The target was a PemK family transcriptional regulator: MAARVNHGEIWLYRFKAPDKRRPVLVLSRQEAIPLLHTVMVAPVTSTIRDAPSQVVVGIDEGMKGPSAISLDHVQTVERSRLVQYVGALGPAKRREVCRALTIATGCV

The starting nanobody, numbered sequentially along its chain, was: QLQLVESGGGLVQAGGSMRLSCAASRNIDFNYMGWHRQAPGKQRELVAKIEDGRIYYADSVKGRFTISRDNTKNTVYLQMNSLKVEDTAVYYCAAADDDDFYYYWGQGTQVTVSS

This is the structural model for those sequences.
Amino acid sequence: MAARVNHGEIWLYRFKAPDKRRPVLVLSRQEAIPLLHTVMVAPVTSTIRDAPSQVVVGIDEGMKGPSAISLDHVQTVERSRLVQYVGALGPAKRREVCRALTIATGCV
Amino acid sequence: QLQLVESGGGLVQAGGSMRLSCAASRNIDFNYMGWHRQAPGKQRELVAKIEDGRIYYADSVKGRFTISRDNTKNTVYLQMNSLKVEDTAVYYCAAADDDDFYYYWGQGTQVTVSS
């Protein structure tokens, strides 16, 4: 069975060159993911800046320790470059991401 | 896609022994392989690890648990002796490379220690 990418999951994204892999949060709504070649993602970084557009994640989401999802750096990437499942957000973290996105996009 | 598969869990009486195994689906030389556990209502905690050839144990398991690794098969083992009821948890295998700030996790295997 082929692995399916789902909304709210953290996956390793494979950059083109050099061959680097970095965790990203899948933001695209679930119903759009199989219909498009690309997905919206936000990077996960080990650098926490306490910005209102960041969401802190940790071991329960697949990280070694405190890390941050940066909603100021949302990108659209090829779905095929999501190469390894790392973890997923629970409902509370998903709500935090929605709030952080509202801030990052200026919708407040 | 890398998968870690744990095996060996189950039910055991206090004072008993059990051996867990974790095999990676690819032959990758991780610099970190280890075991974590999660009891109901608690956060995942480190039990034992091998990192850059160094072995570490949580204080609660020192002298009772032994971690070992077969690098030719990318398999890590956890020998658990003198088991206590408080060792009851889901045991997860974790692996990582040096520069990663995330783990690859297995799906977990239940260990239940009855009195």

Every structure and binding effect here was computed rather than measured, so however plausible, each is only a prediction.

## Round 1

We began with three binder edits: aspartate 52 to asparagine in CDR2, and aspartate 97 to leucine and aspartate 100 to glutamate in CDR3. Set against the starting design, this variant's predicted binding was far superior.

The start had no reliable placement on the target. Now the binder's Glu100 formed a salt bridge with target Arg21, perhaps helped by glutamate's longer reach, and both Leu97 and Glu100 made backbone hydrogen bonds to target Lys64. Asn52 found no steady partner. The edits' effects could not be separated, and all three went forward in the running best.

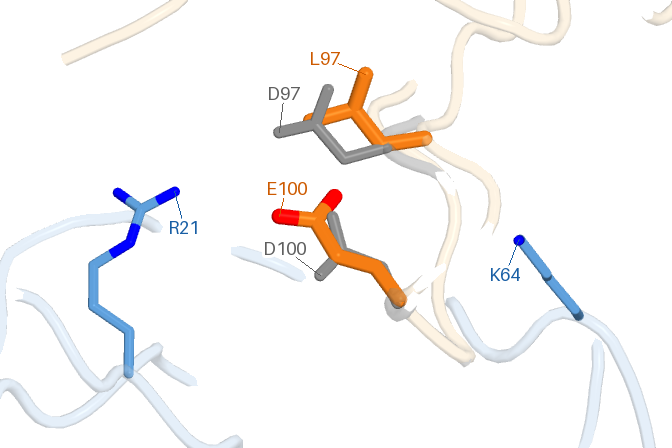
Aspartate 100 to glutamate and aspartate 97 to leucine near target Arg21 and Lys64, with old side chains gray, new ones orange and target residues blue. These views use one predicted model apiece and draw its polar contacts as dashes; the description keeps to bonds found in a majority of the models.

## Round 2

Next came alanine 96 to methionine, phenylalanine 101 to proline and tyrosine 103 to threonine, all in CDR3. The predicted binding outlook was strongly negative.

Ala96 had only grazed target Lys64, but Phe101 had nestled against target Pro23, Val44, Thr45, Ser46, Met63 and Ser67, pairing its backbone with that of Lys64. Proline lacks both an aromatic ring and a backbone NH, which may partly explain why the variant had no convincing placement.

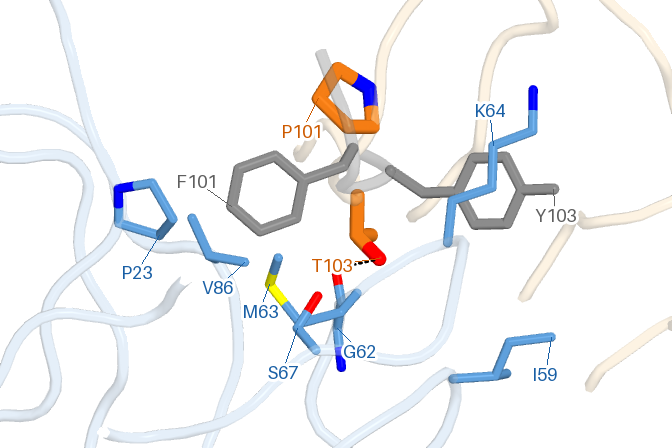
Phenylalanine 101 to proline and tyrosine 103 to threonine, near target Pro23, Ile59 and Lys64.

## Round 3

This round combined tyrosine 102 to asparagine with tyrosine 103 to serine. In silico, affinity declined sharply relative to the running best.

Tyr102 had covered target Leu12, Pro23, Met63 and Val86, while Tyr103 had rested on target Ile59 and Lys64. Small polar side chains probably covered this largely greasy surface poorly.

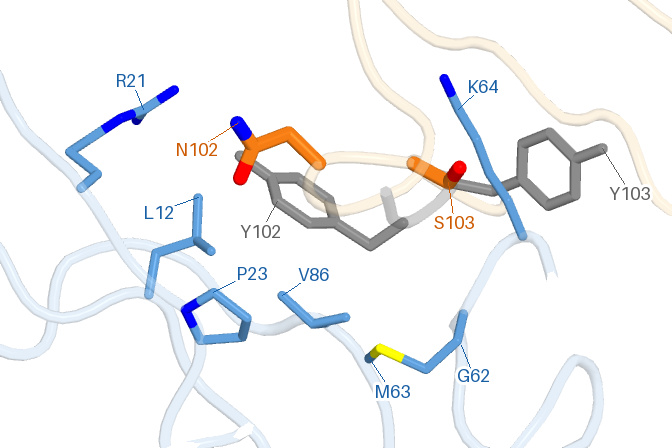
Tyrosine 102 to asparagine and tyrosine 103 to serine, overlaid on the earlier pose near target Leu12, Pro23 and Lys64.

## Round 4

After glutamate 100 to aspartate, tyrosine 103 to aspartate and tyrosine 104 to leucine, the binder was predicted to hold on far more loosely than the running best.

Glu100 and Tyr104 had both engaged target Arg21, by salt bridge and hydrogen bond respectively. A shorter acid and a missing hydroxyl may have undone those links, though the new charge at 103 was another suspect.

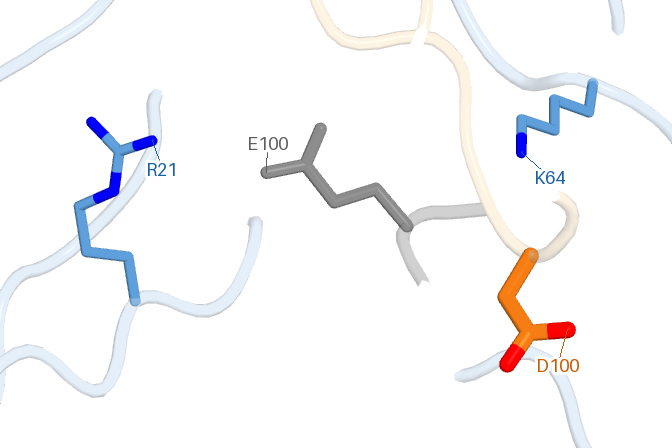
Glutamate 100 to aspartate, overlaid on the earlier pose near target Arg21 and Lys64.

## Round 5

With asparagine 31 to aspartate in CDR1, the nanobody was expected to bind about as before.

Neither residue touched the target consistently, so the added charge apparently had no partner. The running best kept Asn31.

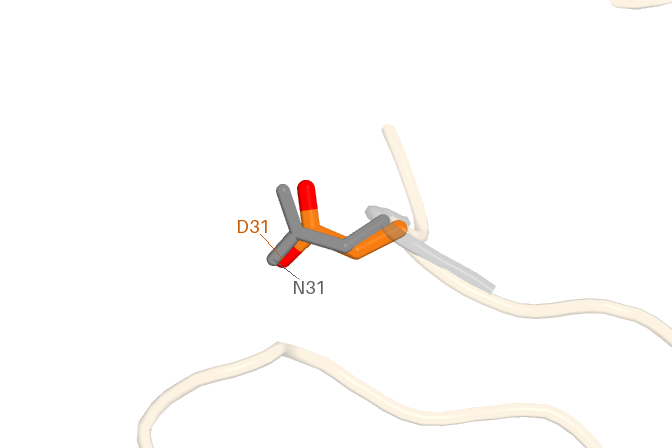
Asparagine 31 to aspartate, with no target residue near enough to draw.

## Round 6

Back in CDR3, the edits were phenylalanine 101 to tyrosine, tyrosine 102 to aspartate and tyrosine 103 to threonine. This variant was predicted to bind much less strongly.

The original rings had lain around target Met63 and Lys64. An extra hydroxyl, a charge facing nonpolar residues or the loss of ring surface could each have unsettled that fit.

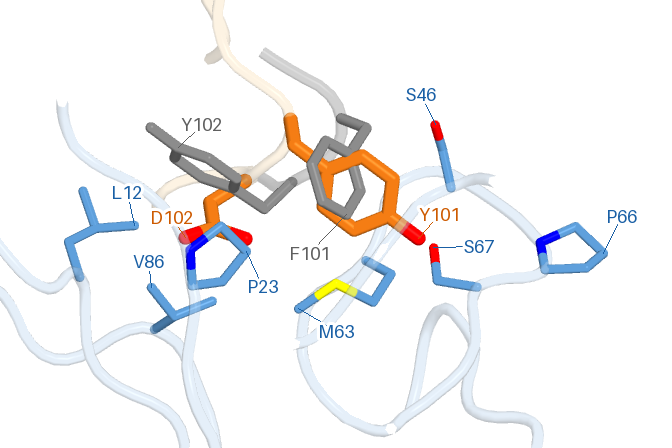
Phenylalanine 101 to tyrosine and tyrosine 102 to aspartate, overlaid on the earlier pose near target Pro23, Ser46 and Met63.

## Round 7

Then came tyrosine 102 to isoleucine, alone. Compared with the running best, its modelled binding was far inferior.

This single edit left no dependable binding position. Isoleucine is hydrophobic, so greasiness alone seemed insufficient: the target's Leu12, Pro23, Met63 and Val86 may have needed tyrosine's reach or flat shape.

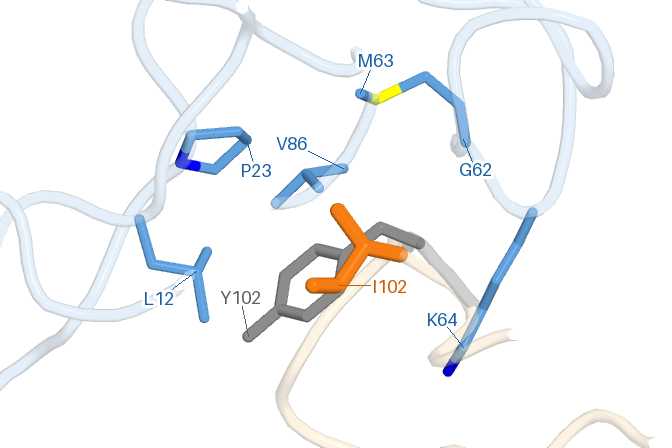
Tyrosine 102 to isoleucine, near target Leu12, Pro23, Met63 and Val86.

## Round 8

For alanine 96 to glycine, the computed binding outlook was positive, and the variant became the running best.

Alanine's faint contact with target Lys64 disappeared, while the binder's framework His36 settled against target Ile59. Glycine's flexibility may have let the loop adjust, but the local contacts did not explain the gain.

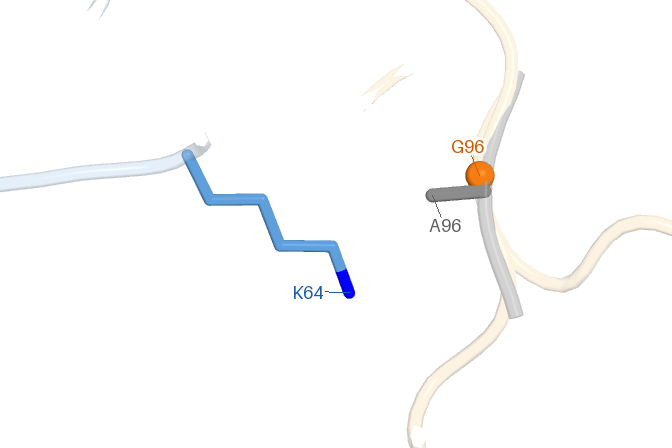
Alanine 96 to glycine, near target Lys64.

## Round 9

Here aspartate 98 to tyrosine accompanied phenylalanine 101 to asparagine. Computed affinity fell far below that of the running best.

Position 98 only brushed target Lys64 either way. Asn101 kept the backbone hydrogen bond with Lys64, but of phenylalanine's broad footprint on the target, only Met63 remained. That lost packing was the likelier cause.

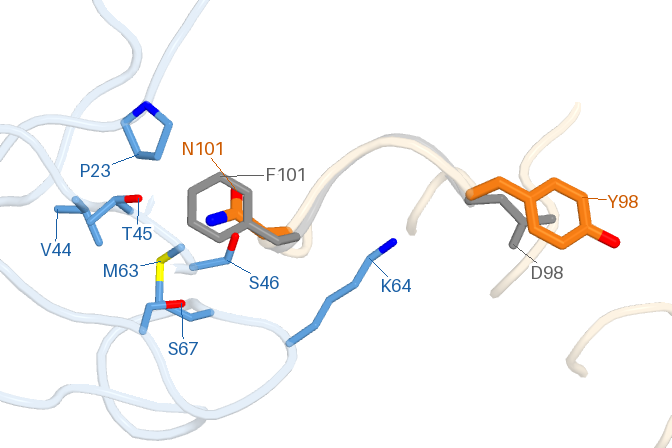
Phenylalanine 101 to asparagine and aspartate 98 to tyrosine, near target Pro23, Val44, Met63 and Lys64.

## Round 10

After aspartate 98 to asparagine, tyrosine 102 to asparagine and tyrosine 103 to glutamate, the binder's modelled grip was much looser than the running best's.

As in round 3, both rings gave way to polar groups, which probably suited target Leu12, Ile59 and Met63 poorly. No credible placement emerged.

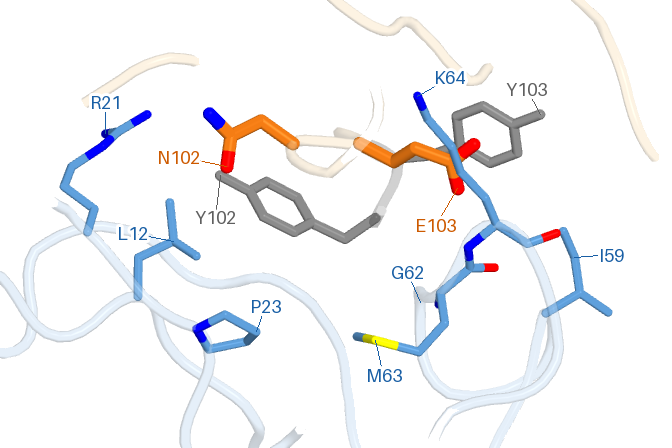
Tyrosine 102 to asparagine and tyrosine 103 to glutamate, overlaid on the earlier pose near target Leu12, Ile59 and Met63.

## Round 11

Phenylalanine 30 to isoleucine and asparagine 31 to aspartate in CDR1 came with tyrosine 103 to leucine in CDR3. With these in place, the nanobody was predicted to bind more tightly, and all three entered the running best.

Leu103 preserved tyrosine's backbone hydrogen bond with target Gly62 and lay along Gly62, Met63 and Lys64, so a ring appeared dispensable here. Asp31, idle in round 5, now formed a salt bridge with target Lys64. Position 30 still made no lasting contact.

Elsewhere, binder Gln1 gained a hydrogen bond to target Arg21, and binder Tyr32 met target Ile59 and Lys64. The binder's Leu2, Arg44 and Tyr104 lost hydrogen bonds to target Gln84, Asp60 and Arg21, respectively. No single edit could take the credit.

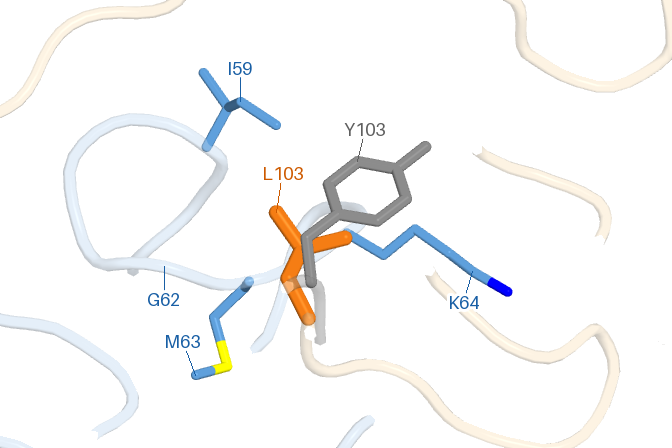
Tyrosine 103 to leucine, near target Ile59, Gly62, Met63 and Lys64.

## Round 12

The next pair was phenylalanine 101 to tyrosine and tyrosine 102 to arginine. The variant was expected to bind far more weakly.

Arginine offered length, but brought charge where Tyr102 had covered target Leu12, Pro23 and Met63. The hydroxyl at 101 might also have crowded its site, although that edit was never tested alone.

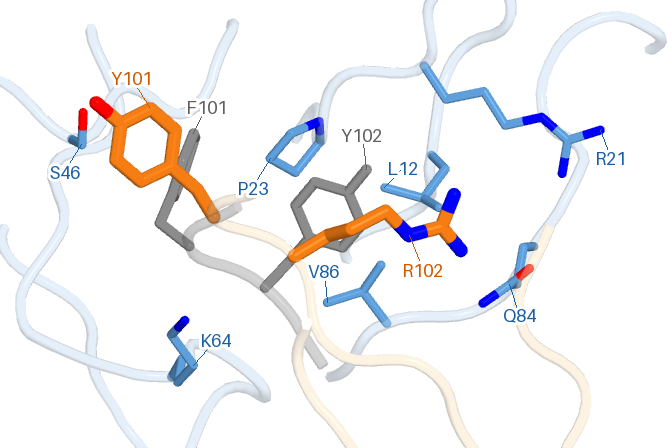
Phenylalanine 101 to tyrosine and tyrosine 102 to arginine, overlaid on the earlier pose near target Leu12, Pro23 and Ser46.

## Round 13

Tyrosine 102 to glutamate was then set against the running best, and its computed binding was far poorer.

The variant had no settled position, plausibly because burying a carboxylate against tyrosine's nonpolar partners would be costly.

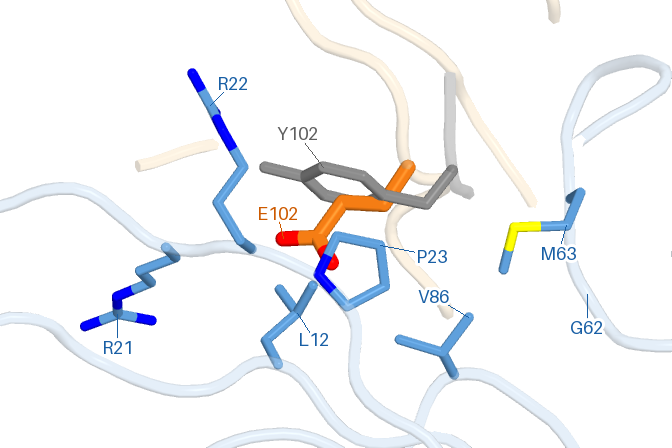
Tyrosine 102 to glutamate, overlaid on the earlier pose near target Leu12, Pro23 and Met63.

## Round 14

Glutamate 51 to arginine in CDR2 was paired with tyrosine 104 to asparagine in CDR3. The predicted binding outlook was favorable, and both joined the running best.

Glu51 had scarcely reached target Lys64, whereas Arg51 lay against it and hydrogen-bonded to its backbone, despite bringing positive charges close together. Asn104 turned a glancing contact with target Gln84 into a hydrogen bond. Either edit, or both, could have helped.

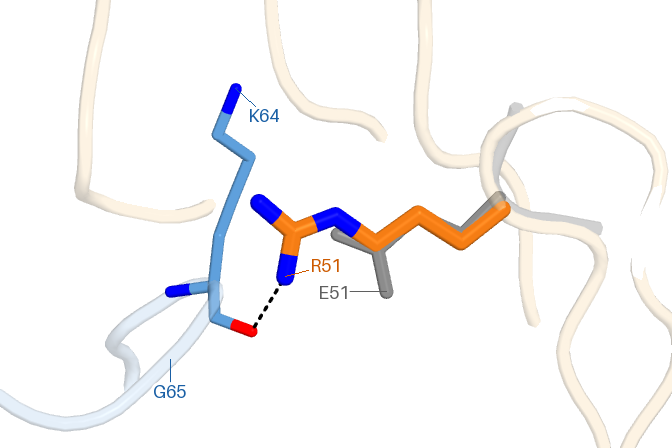
Glutamate 51 to arginine, near target Lys64 and Gly65.

## Round 15

Leucine 97 to aspartate restored a starting residue. In silico, affinity dropped steeply from the running best.

Leu97's link to target Lys64 was a backbone hydrogen bond, so the contacts did not explain the side chain preference. Perhaps another acid beside the binder's Asp98, Asp99 and Glu100 distorted the loop through repulsion.

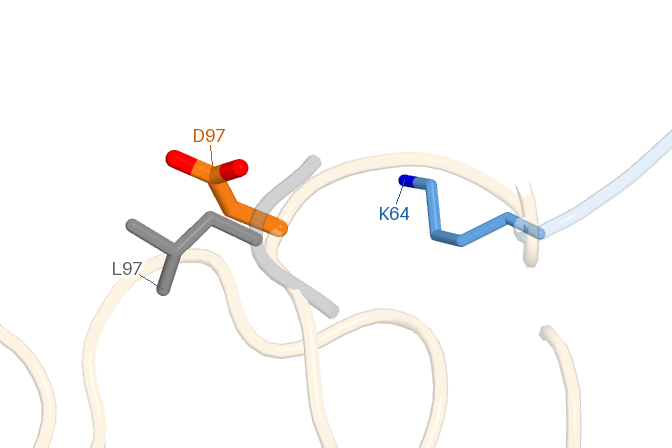
Leucine 97 to aspartate, overlaid on the earlier pose near target Lys64.

## Round 16

After aspartate 29 to asparagine and aspartate 31 to tyrosine in CDR1, the binder was predicted to hold the target far more loosely than the running best.

Asp29 had lacked a steady partner, so losing Asp31's salt bridge with target Lys64 was the readier explanation, though tyrosine's bulk may also have interfered.

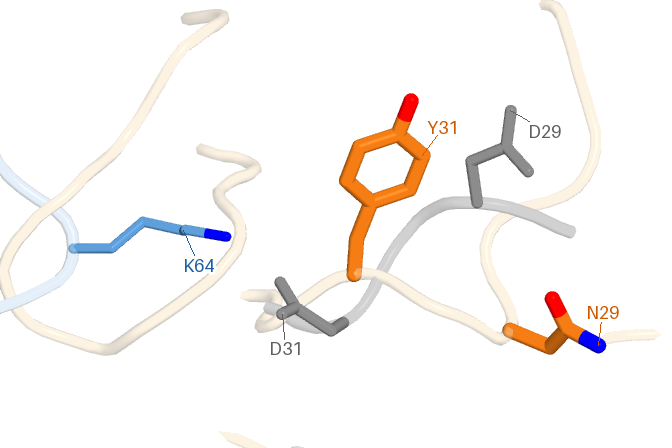
Aspartate 31 to tyrosine and aspartate 29 to asparagine, overlaid on the earlier pose near target Lys64.

## What the predictions favored

The overall best came from round 14, with a confidently modelled interface and far better predicted binding than the start: QLQLVESGGGLVQAGGSMRLSCAASRNIDIDYMGWHRQAPGKQRELVAKIRNGRIYYADSVKGRFTISRDNTKNTVYLQMNSLKVEDTAVYYCAAGLDDEFYLNWGQGTQVTVSS

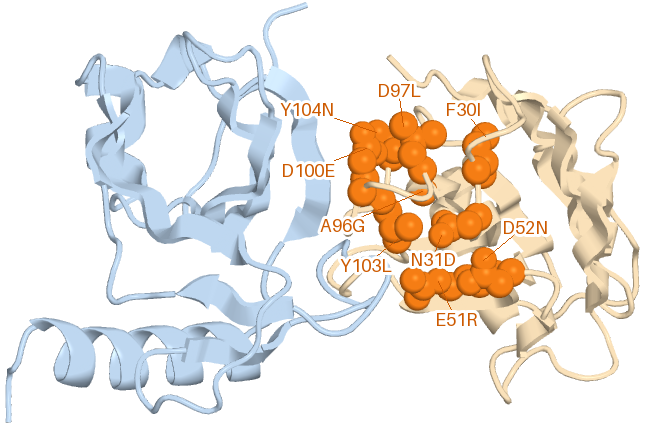
The whole final complex, with the target pale blue, the binder pale orange and side chains that differ from the start as orange spheres.

So what did this target want? The predictions favored a CDR3 that paired its backbone with target Gly62 and Lys64 and laid Phe101 and Tyr102 over the surface around target Pro23 and Met63. They accepted leucine or tyrosine at binder position 103, and preferred glycine to alanine at 96 and leucine to aspartate at 97.

Around that core, they favored designs with polar partners for the target: Asp31, Arg51 and Glu100 for Lys64, and Asn104 for Gln84. Each of those arrived with other edits, and Glu100's early salt bridge did not persist.

The changes to avoid, by these predictions, were replacing Phe101 or Tyr102, returning an acid to 97 and, less certainly, putting small polar or acidic side chains at 103.